The starting design is an antibody Fv that sits against a bacterial ribosomal protein, mostly through its heavy CDR-H3 loop. All structures and binding outcomes here are computed predictions, not measurements.

Target: MVLPEGTGKNVRVAVFAQNEKVEEAKKAGADIVGLEDLASDIKSGKLDFDLLIATPDTMRVVGTLGQVLGPRGLMPNPKVGTVTSDVAEAVKNGKSGQIQFRTDKSGMCTVQWGRQSFLPINLNLT

Starting design: VH: QVQLQESGPGLVKPSETLSLTCTVSGFSVDLSYGSWIRQPPGKGLEWIGYIYGSGSTNFHSPLKSRVTISVDTSKNQFSLKLSSVTAADTAVYYCAKIRHLVRPDRGDDLYFAYWGQGTLVTVSS VL: DIQMTQSPSSLSASVGDRVTITCRASENIDINLAWYQQKQGKAPKLLLYAVDILADGVPSRFSGSGSGTDYTLTISSLQPEDFATYFCQHSDDSSITFGQGTKLEIK

Backbone model:
Amino acid sequence: MVLPEGTGKNVRVAVFAQNEKVEEAKKAGADIVGLEDLASDIKSGKLDFDLLIATPDTMRVVGTLGQVLGPRGLMPNPKVGTVTSDVAEAVKNGKSGQIQFRTDKSGMCTVQWGRQSFLPINLNLT
Amino acid sequence: QVQLQESGPGLVKPSETLSLTCTVSGFSVDLSYGSWIRQPPGKGLEWIGYIYGSGSTNFHSPLKSRVTISVDTSKNQFSLKLSSVTAADTAVYYCAKIRHLVRPDRGDDLYFAYWGQGTLVTVSS
Amino acid sequence: DIQMTQSPSSLSASVGDRVTITCRASENIDINLAWYQQKQGKAPKLLLYAVDILADGVPSRFSGSGSGTDYTLTISSLQPEDFATYFCQHSDDSSITFGQGTKLEIK
Repeated sequence: MVLPEGTGKNVRVAVFAQNEKVEEAKKAGADIVGLEDLASDIKSGKLDFDLLIATPDTMRVVGTLGQVLGPRGLMPNPKVGTVTSDVAEAVKNGKSGQIQFRTDKSGMCTVQWGRQSFLPINLNLT
Repeated sequence: QVQLQESGPGLVKPSETLSLTCTVSGFSVDLSYGSWIRQPPGKGLEWIGYIYGSGSTNFHSPLKSRVTISVDTSKNQFSLKLSSVTAADTAVYYCAKIRHLVRPDRGDDLYFAYWGQGTLVTVSS
Repeated sequence: DIQMTQSPSSLSASVGDRVTITCRASENIDINLAWYQQKQGKAPKLLLYAVDILADGVPSRFSGSGSGTDYTLTISSLQPEDFATYFCQHSDDSSITFGQGTKLEIK
């Protein structure tokens, strides 16, 4: 049983990739992998994913999707690790974390709901 | 708008090579799968093969030894050559754009989303 | 290669009728199944993919269902423009296979 958004238990990860990166993303647990046809679906409003990852070589295609992806906070960005050549790591990080806690400098656990929404990422700071 | 158009000779002699070109607009051949399909008059559809990008190909097994598919990215075209033709190769030949999307939980999409109008090629002496 | 067998090979129907066409695979094909419409003298047109997803611009009177080896295309209320030949299609990593076609004619 899968609840709609807000549960976070089944993060759906879509990946823009081509060539050998397609199989890498599939093996890592991506729910959708594609290029031109994934872009066409997104342009038509078919957004059957919660997180979008892209390889750098696909960004020419992904860059044309800003009008749809930008307002939804789905645009891949190298600074947050969603534009990367290491698609397997990015997919696994997206799948592994739904709600994350950031430990402060004293080691105490802090819930970070009021500062920034986290994408499902694995923080190895501790 | 996606458009595909077949071109080439409509008559080919037995034992010679059938050669067709698909001219494409509305997508880039180097980012997509292009395919050839044929239909003998009054009969069903037979997939011939596809090409991805500049060289990754897959062919219908019975035709594989006679088929070449190639891409010219500068002209946004892909082409079919079928060698050693016989009367059995008389058909309407279509080029098509494949929809390809990988979905591990649902199965991959590999379907012919857009088709050319088709061109009849007759193999006759 | 997987064989796709359609039934019936032809049928006659009237405008407004509900029509079903069946496609049977020689082995389990999961959901890798598409349907095409081909009008006389024209190229095929994609109707449905992934069993039940309508292609862009396809009217909602067309629907698909099925699983395993048995799949159906349904036209809920036949229109004059629906008289055509219909093909199912399966694909896997190594091959693409069409059914032999079903011709739908005016009664």

Numbering is sequential along each chain. In CDR-H3, heavy Lys97, Arg99 and Arg103 pair with an acidic helix carrying target Glu36, Asp37 and Asp41, while heavy Leu101, Val102 and Pro104 pack nearby. Heavy Ser32, heavy Tyr52 and light Tyr49 hydrogen-bond to target Glu36, Gln18 and Lys46, respectively.

## Heavy Tyr52 to Gln

Consider heavy tyrosine 52 to glutamine, which is predicted to worsen binding sharply. The tyrosine hydrogen-bonds to target Gln18. Glutamine can form hydrogen bonds too, but it is shorter and more flexible, and this mutant has no reliable docking arrangement.

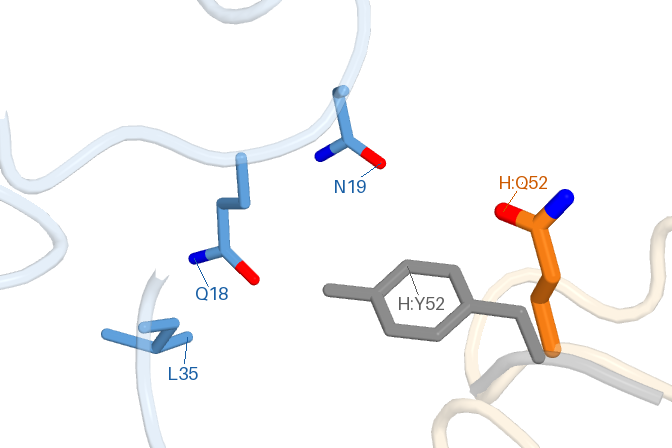
Heavy tyrosine 52 to glutamine is overlaid on the earlier pose, with the old side chain gray, the new one orange, and target Gln18, Asn19 and Leu35 blue. Throughout, dashed lines are the polar contacts of just the one model drawn; only those that persist from model to model count as bonds in the text.

## Heavy Leu101 to Ile

With heavy leucine 101 to isoleucine, the modelled hold on the target loosens greatly. Leucine rests against target Asp37 and Leu38, whereas the mutant cannot be placed confidently. Both residues are hydrophobic, so branching nearer the backbone may be the problem.

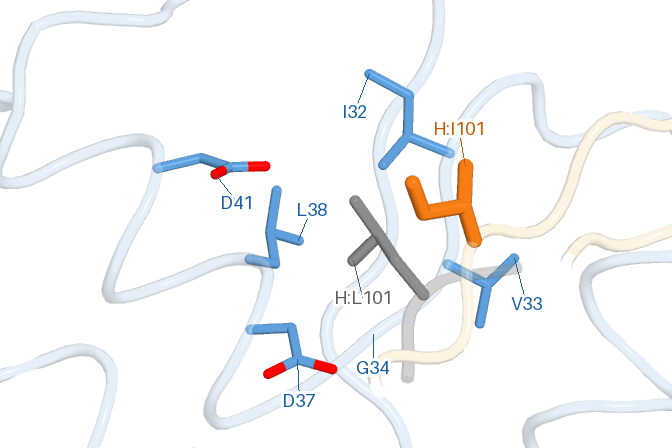
Heavy leucine 101 to isoleucine is shown with target Ile32, Asp37 and Leu38.

## Heavy Phe27 to His

So here's the deal with heavy phenylalanine 27 to histidine: predicted binding is far worse. Phenylalanine only grazes target Glu36, which doesn't explain why the mutant's placement becomes uncertain. The ring may support CDR-H1 from within.

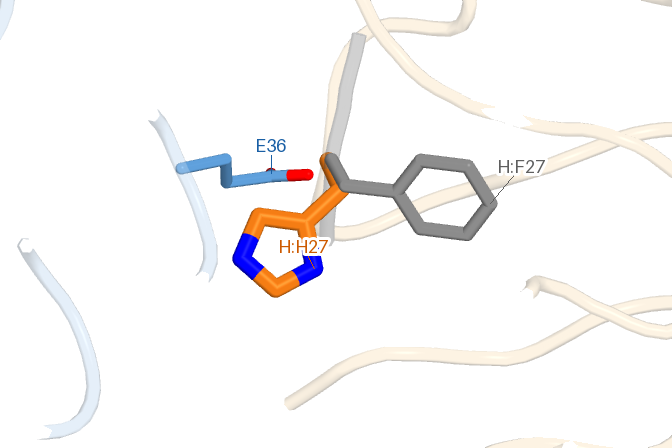
Heavy phenylalanine 27 to histidine is overlaid on the earlier pose beside target Glu36.

## Heavy Tyr52 to Ser

The computed verdict on heavy tyrosine 52 to serine is greatly reduced binding. No dependable complex emerges. Serine keeps a hydroxyl, but probably cannot reach target Gln18 as tyrosine does.

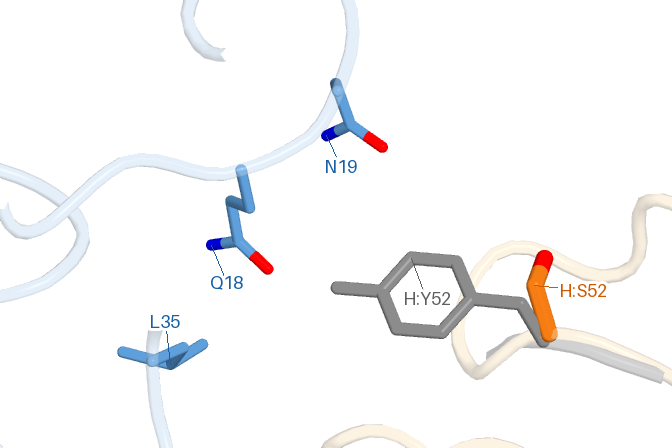
Heavy tyrosine 52 to serine is overlaid on the earlier pose near target Gln18, Asn19 and Leu35.

## Heavy Lys97 to Arg

With heavy lysine 97 to arginine, the binder is expected to rank far below the running best. Lysine forms salt bridges with target Glu36 and Asp37. Arginine keeps the charge yet gives no convincing fit, suggesting that its broader tip is hard to accommodate.

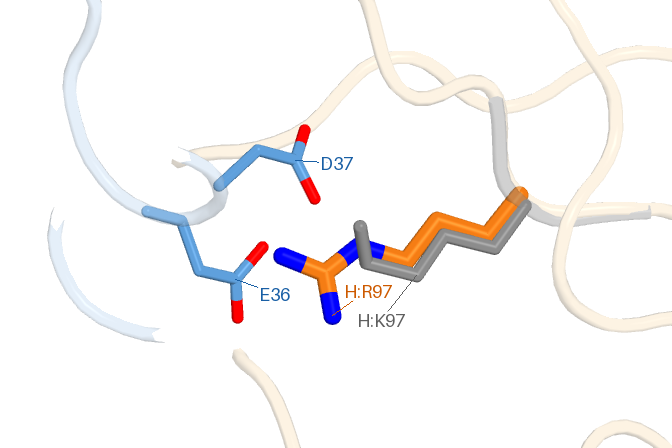
Heavy lysine 97 to arginine is overlaid on the earlier pose near target Glu36 and Asp37.

## Heavy Val102 to Gln

Consider heavy valine 102 to glutamine, which makes predicted binding much worse. Valine nestles against target Lys26 and Val33, with a backbone hydrogen bond to the latter. The mutant's position is unresolved; a longer, polar side chain may prevent that close approach.

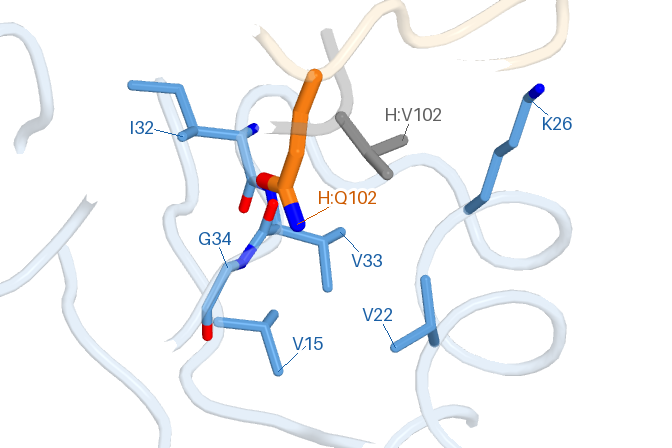
Heavy valine 102 to glutamine is overlaid on the earlier pose among target Val22, Lys26 and Val33.

## Heavy Leu101 to Ser

With heavy leucine 101 to serine, the predicted grip weakens drastically. Leucine's contacts with target Asp37 and Leu38 give way to an uncertain complex. Small, polar serine presumably cannot fill the same space.

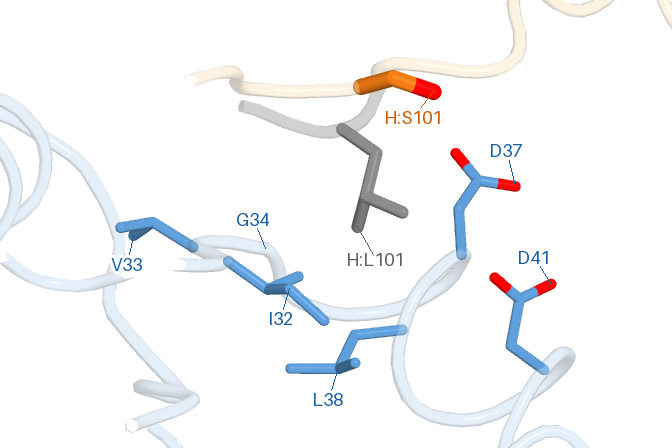
Heavy leucine 101 to serine is overlaid on the earlier pose near target Ile32, Asp37 and Leu38.

## Heavy Arg99 to Lys

Here's the deal with heavy arginine 99 to lysine: it is modelled to bind far worse. Arginine lies along target Asp37 and salt-bridges to target Asp41, while the mutant docks unreliably. Arginine's reach and flat guanidinium group may matter beyond charge alone.

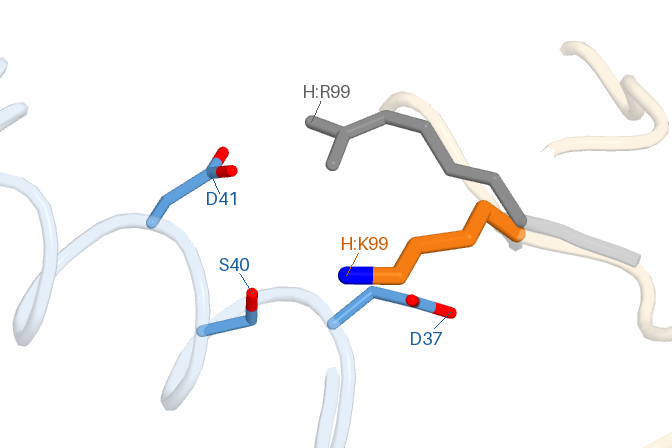
Heavy arginine 99 to lysine is overlaid on the earlier pose near target Asp37, Ser40 and Asp41.

## Heavy Tyr52 to Leu

The verdict on heavy tyrosine 52 to leucine is much weaker predicted binding. Leucine's side chain cannot hydrogen-bond to target Gln18, and no trustworthy arrangement appears. Together with glutamine and serine, this suggests the site favors a hydroxyl held out on a ring.

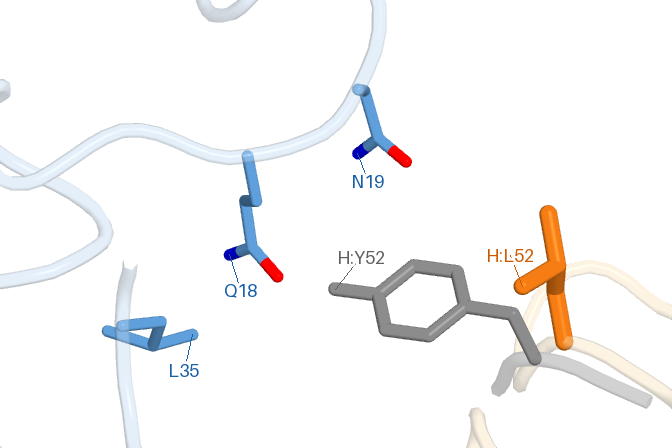
Heavy tyrosine 52 to leucine is overlaid on the earlier pose near target Gln18, Asn19 and Leu35.

## Heavy Ser28 to Asp

With heavy serine 28 to aspartate, the binder is predicted to rank above the running best. Serine only brushes target Glu36, and aspartate puts a like charge near it, which looks unfavorable. However, the pose shifts: heavy Asp30 gains a salt bridge with target Arg60, while heavy Ser32 loses its hydrogen bond to target Glu36. The benefit may come from that rearrangement. This substitution is carried forward.

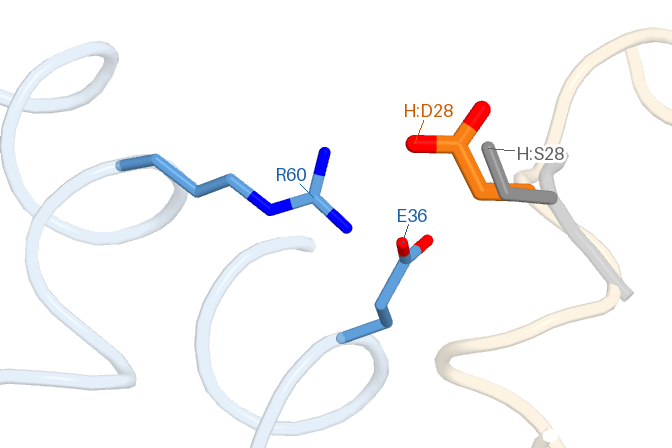
Heavy serine 28 to aspartate is shown with target Glu36 and Arg60.

## Heavy Arg99 to Ser

Consider heavy arginine 99 to serine, which is predicted to bind far worse than the new running best. Serine lacks the length to lie along target Asp37 and the charge to pair with target Asp41. As with lysine, the complex becomes uncertain.

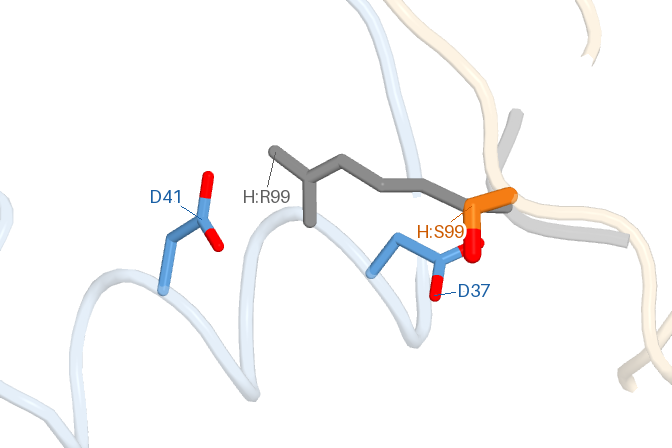
Heavy arginine 99 to serine is overlaid on the earlier pose near target Asp37 and Asp41.

## Heavy Lys97 to His

With heavy lysine 97 to histidine, the computed hold loosens severely. In the running best, lysine salt-bridges to target Asp37. Histidine is shorter and mostly neutral, which may explain why the mutant finds no convincing placement.

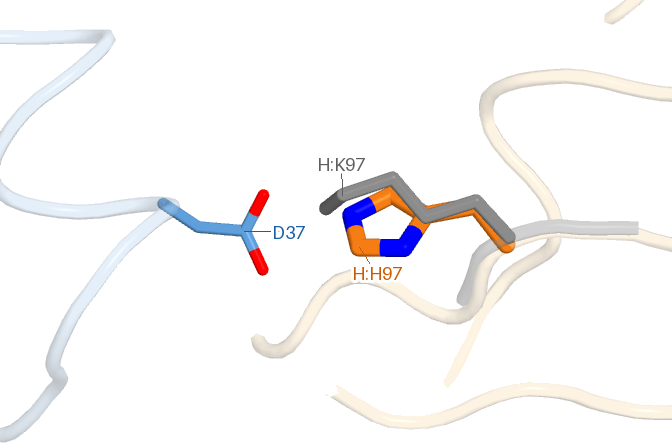
Heavy lysine 97 to histidine is overlaid on the earlier pose beside target Asp37.

## Heavy Leu101 to Ile, with heavy Asp28

Here's the deal with heavy leucine 101 to isoleucine on this background: predicted binding is again far worse. In a shifted pose, isoleucine keeps contact with target Asp37 but loses target Leu38. Heavy Asp105 also moves away from like-charged target Asp31, but that relief apparently cannot offset the lost packing.

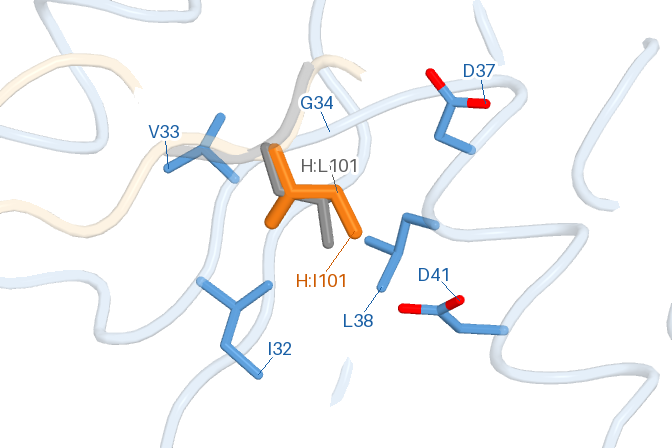
Heavy leucine 101 to isoleucine is shown near target Ile32, Asp37 and Leu38.

## Light Ile53 to Thr

The predicted verdict on light isoleucine 53 to threonine is essentially unchanged binding. The pose moves, but neither residue at this CDR-L2 position contacts the target consistently. The running best keeps isoleucine.

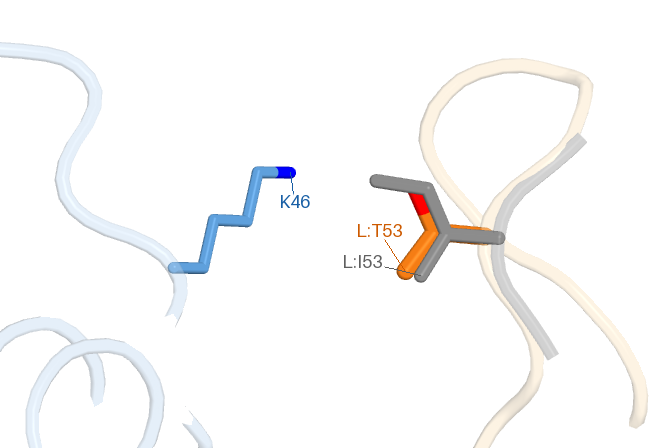
Light isoleucine 53 to threonine is shown near target Lys46, with the old binder overlaid on the new pose.

## Heavy Leu31 to Tyr

With heavy leucine 31 to tyrosine, the binder is expected to fall far below the running best. This CDR-H1 leucine leans against target Leu35 and Glu36. The mutant cannot be positioned reliably, perhaps because the larger ring crowds that surface.

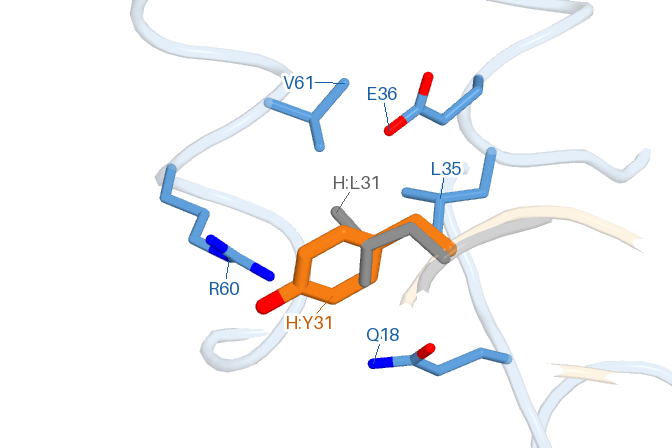
Heavy leucine 31 to tyrosine is overlaid on the earlier pose near target Leu35, Glu36 and Val61.

## Heavy Pro104 to Lys

Consider heavy proline 104 to lysine, which improves predicted binding. Proline sits against target Lys26 and Asp31. Lysine contacts target Ala30 and Asp31 and adds a backbone-to-backbone hydrogen bond with the latter, despite approaching like-charged target Lys95.

As the pose adjusts, heavy Leu101 gains contact with target Ile32, and heavy Asp108 salt-bridges to target Lys26. Replacing proline frees a backbone NH and relaxes the loop's geometry, which plausibly permits these gains. The substitution is carried forward.

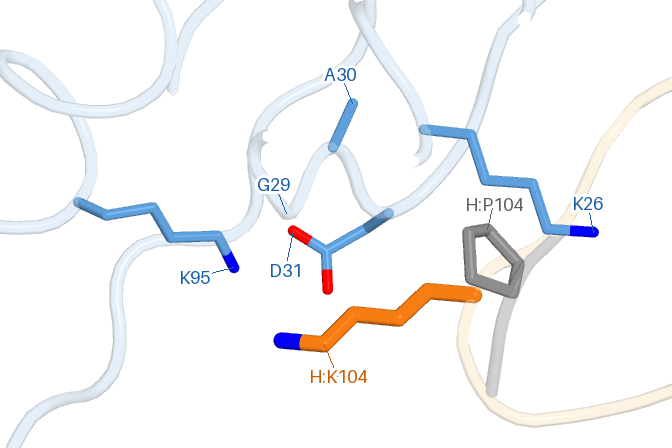
Heavy proline 104 to lysine is shown with target Lys26, Ala30, Asp31 and Lys95.

## Heavy Lys104 to Ala

With heavy lysine 104 to alanine, the modelled hold loosens. Alanine retains the backbone bond and packing with target Asp31, but loses target Ala30. Removing the charge near target Lys95 doesn't compensate, suggesting that lysine's side chain contributes too. Lysine stays.

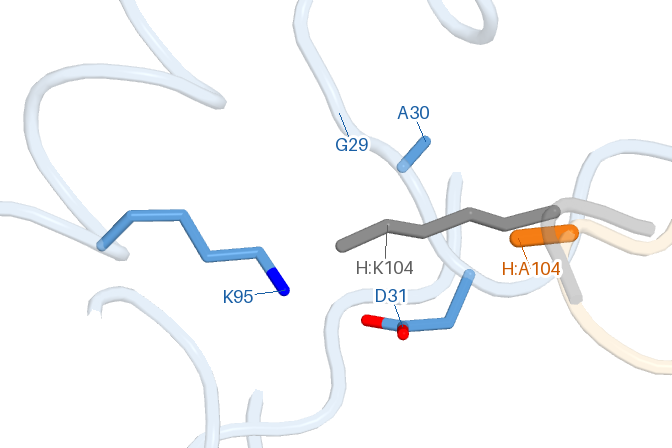
Heavy lysine 104 to alanine is shown with target Ala30, Asp31 and Lys95.

## What this target wants

The overall best combines heavy serine 28 to aspartate with heavy proline 104 to lysine. It has a confidently modelled interface and is predicted to bind far better than the start.

Final design: VH: QVQLQESGPGLVKPSETLSLTCTVSGFDVDLSYGSWIRQPPGKGLEWIGYIYGSGSTNFHSPLKSRVTISVDTSKNQFSLKLSSVTAADTAVYYCAKIRHLVRKDRGDDLYFAYWGQGTLVTVSS VL: DIQMTQSPSSLSASVGDRVTITCRASENIDINLAWYQQKQGKAPKLLLYAVDILADGVPSRFSGSGSGTDYTLTISSLQPEDFATYFCQHSDDSSITFGQGTKLEIK

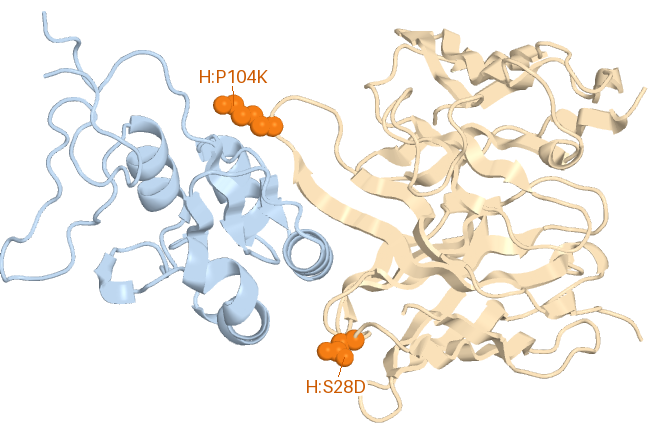
The final complex shows the target in pale blue, the binder in pale orange, and side chains that differ from the start as orange spheres.

The predictions favor a CDR-H3 that matches both charge and shape. Heavy Lys97 and Arg99 pair with target Asp37 and Asp41. Heavy Leu101 fits against target Ile32, Asp37 and Leu38, and compact heavy Val102 against target Val22, Lys26 and Val33. Backbone bonds from heavy Val102 and Lys104 tie the loop to target Val33 and Asp31, with lysine preferred over proline or alanine at heavy 104.

Around that core, they favor heavy Tyr52 reaching target Gln18, heavy Leu31 against target Leu35 and Val61, and aspartate at heavy 28. Heavy Asp30 and Asp108 add salt bridges to target Arg60 and Lys26, though neither is tested directly.

They argue against shrinking the core side chains, making its hydrophobic residues polar, replacing heavy Tyr52, or putting histidine at heavy 27 or tyrosine at heavy 31. Even lysine–arginine swaps at heavy 97 and 99, and isoleucine at heavy 101, carry large predicted costs.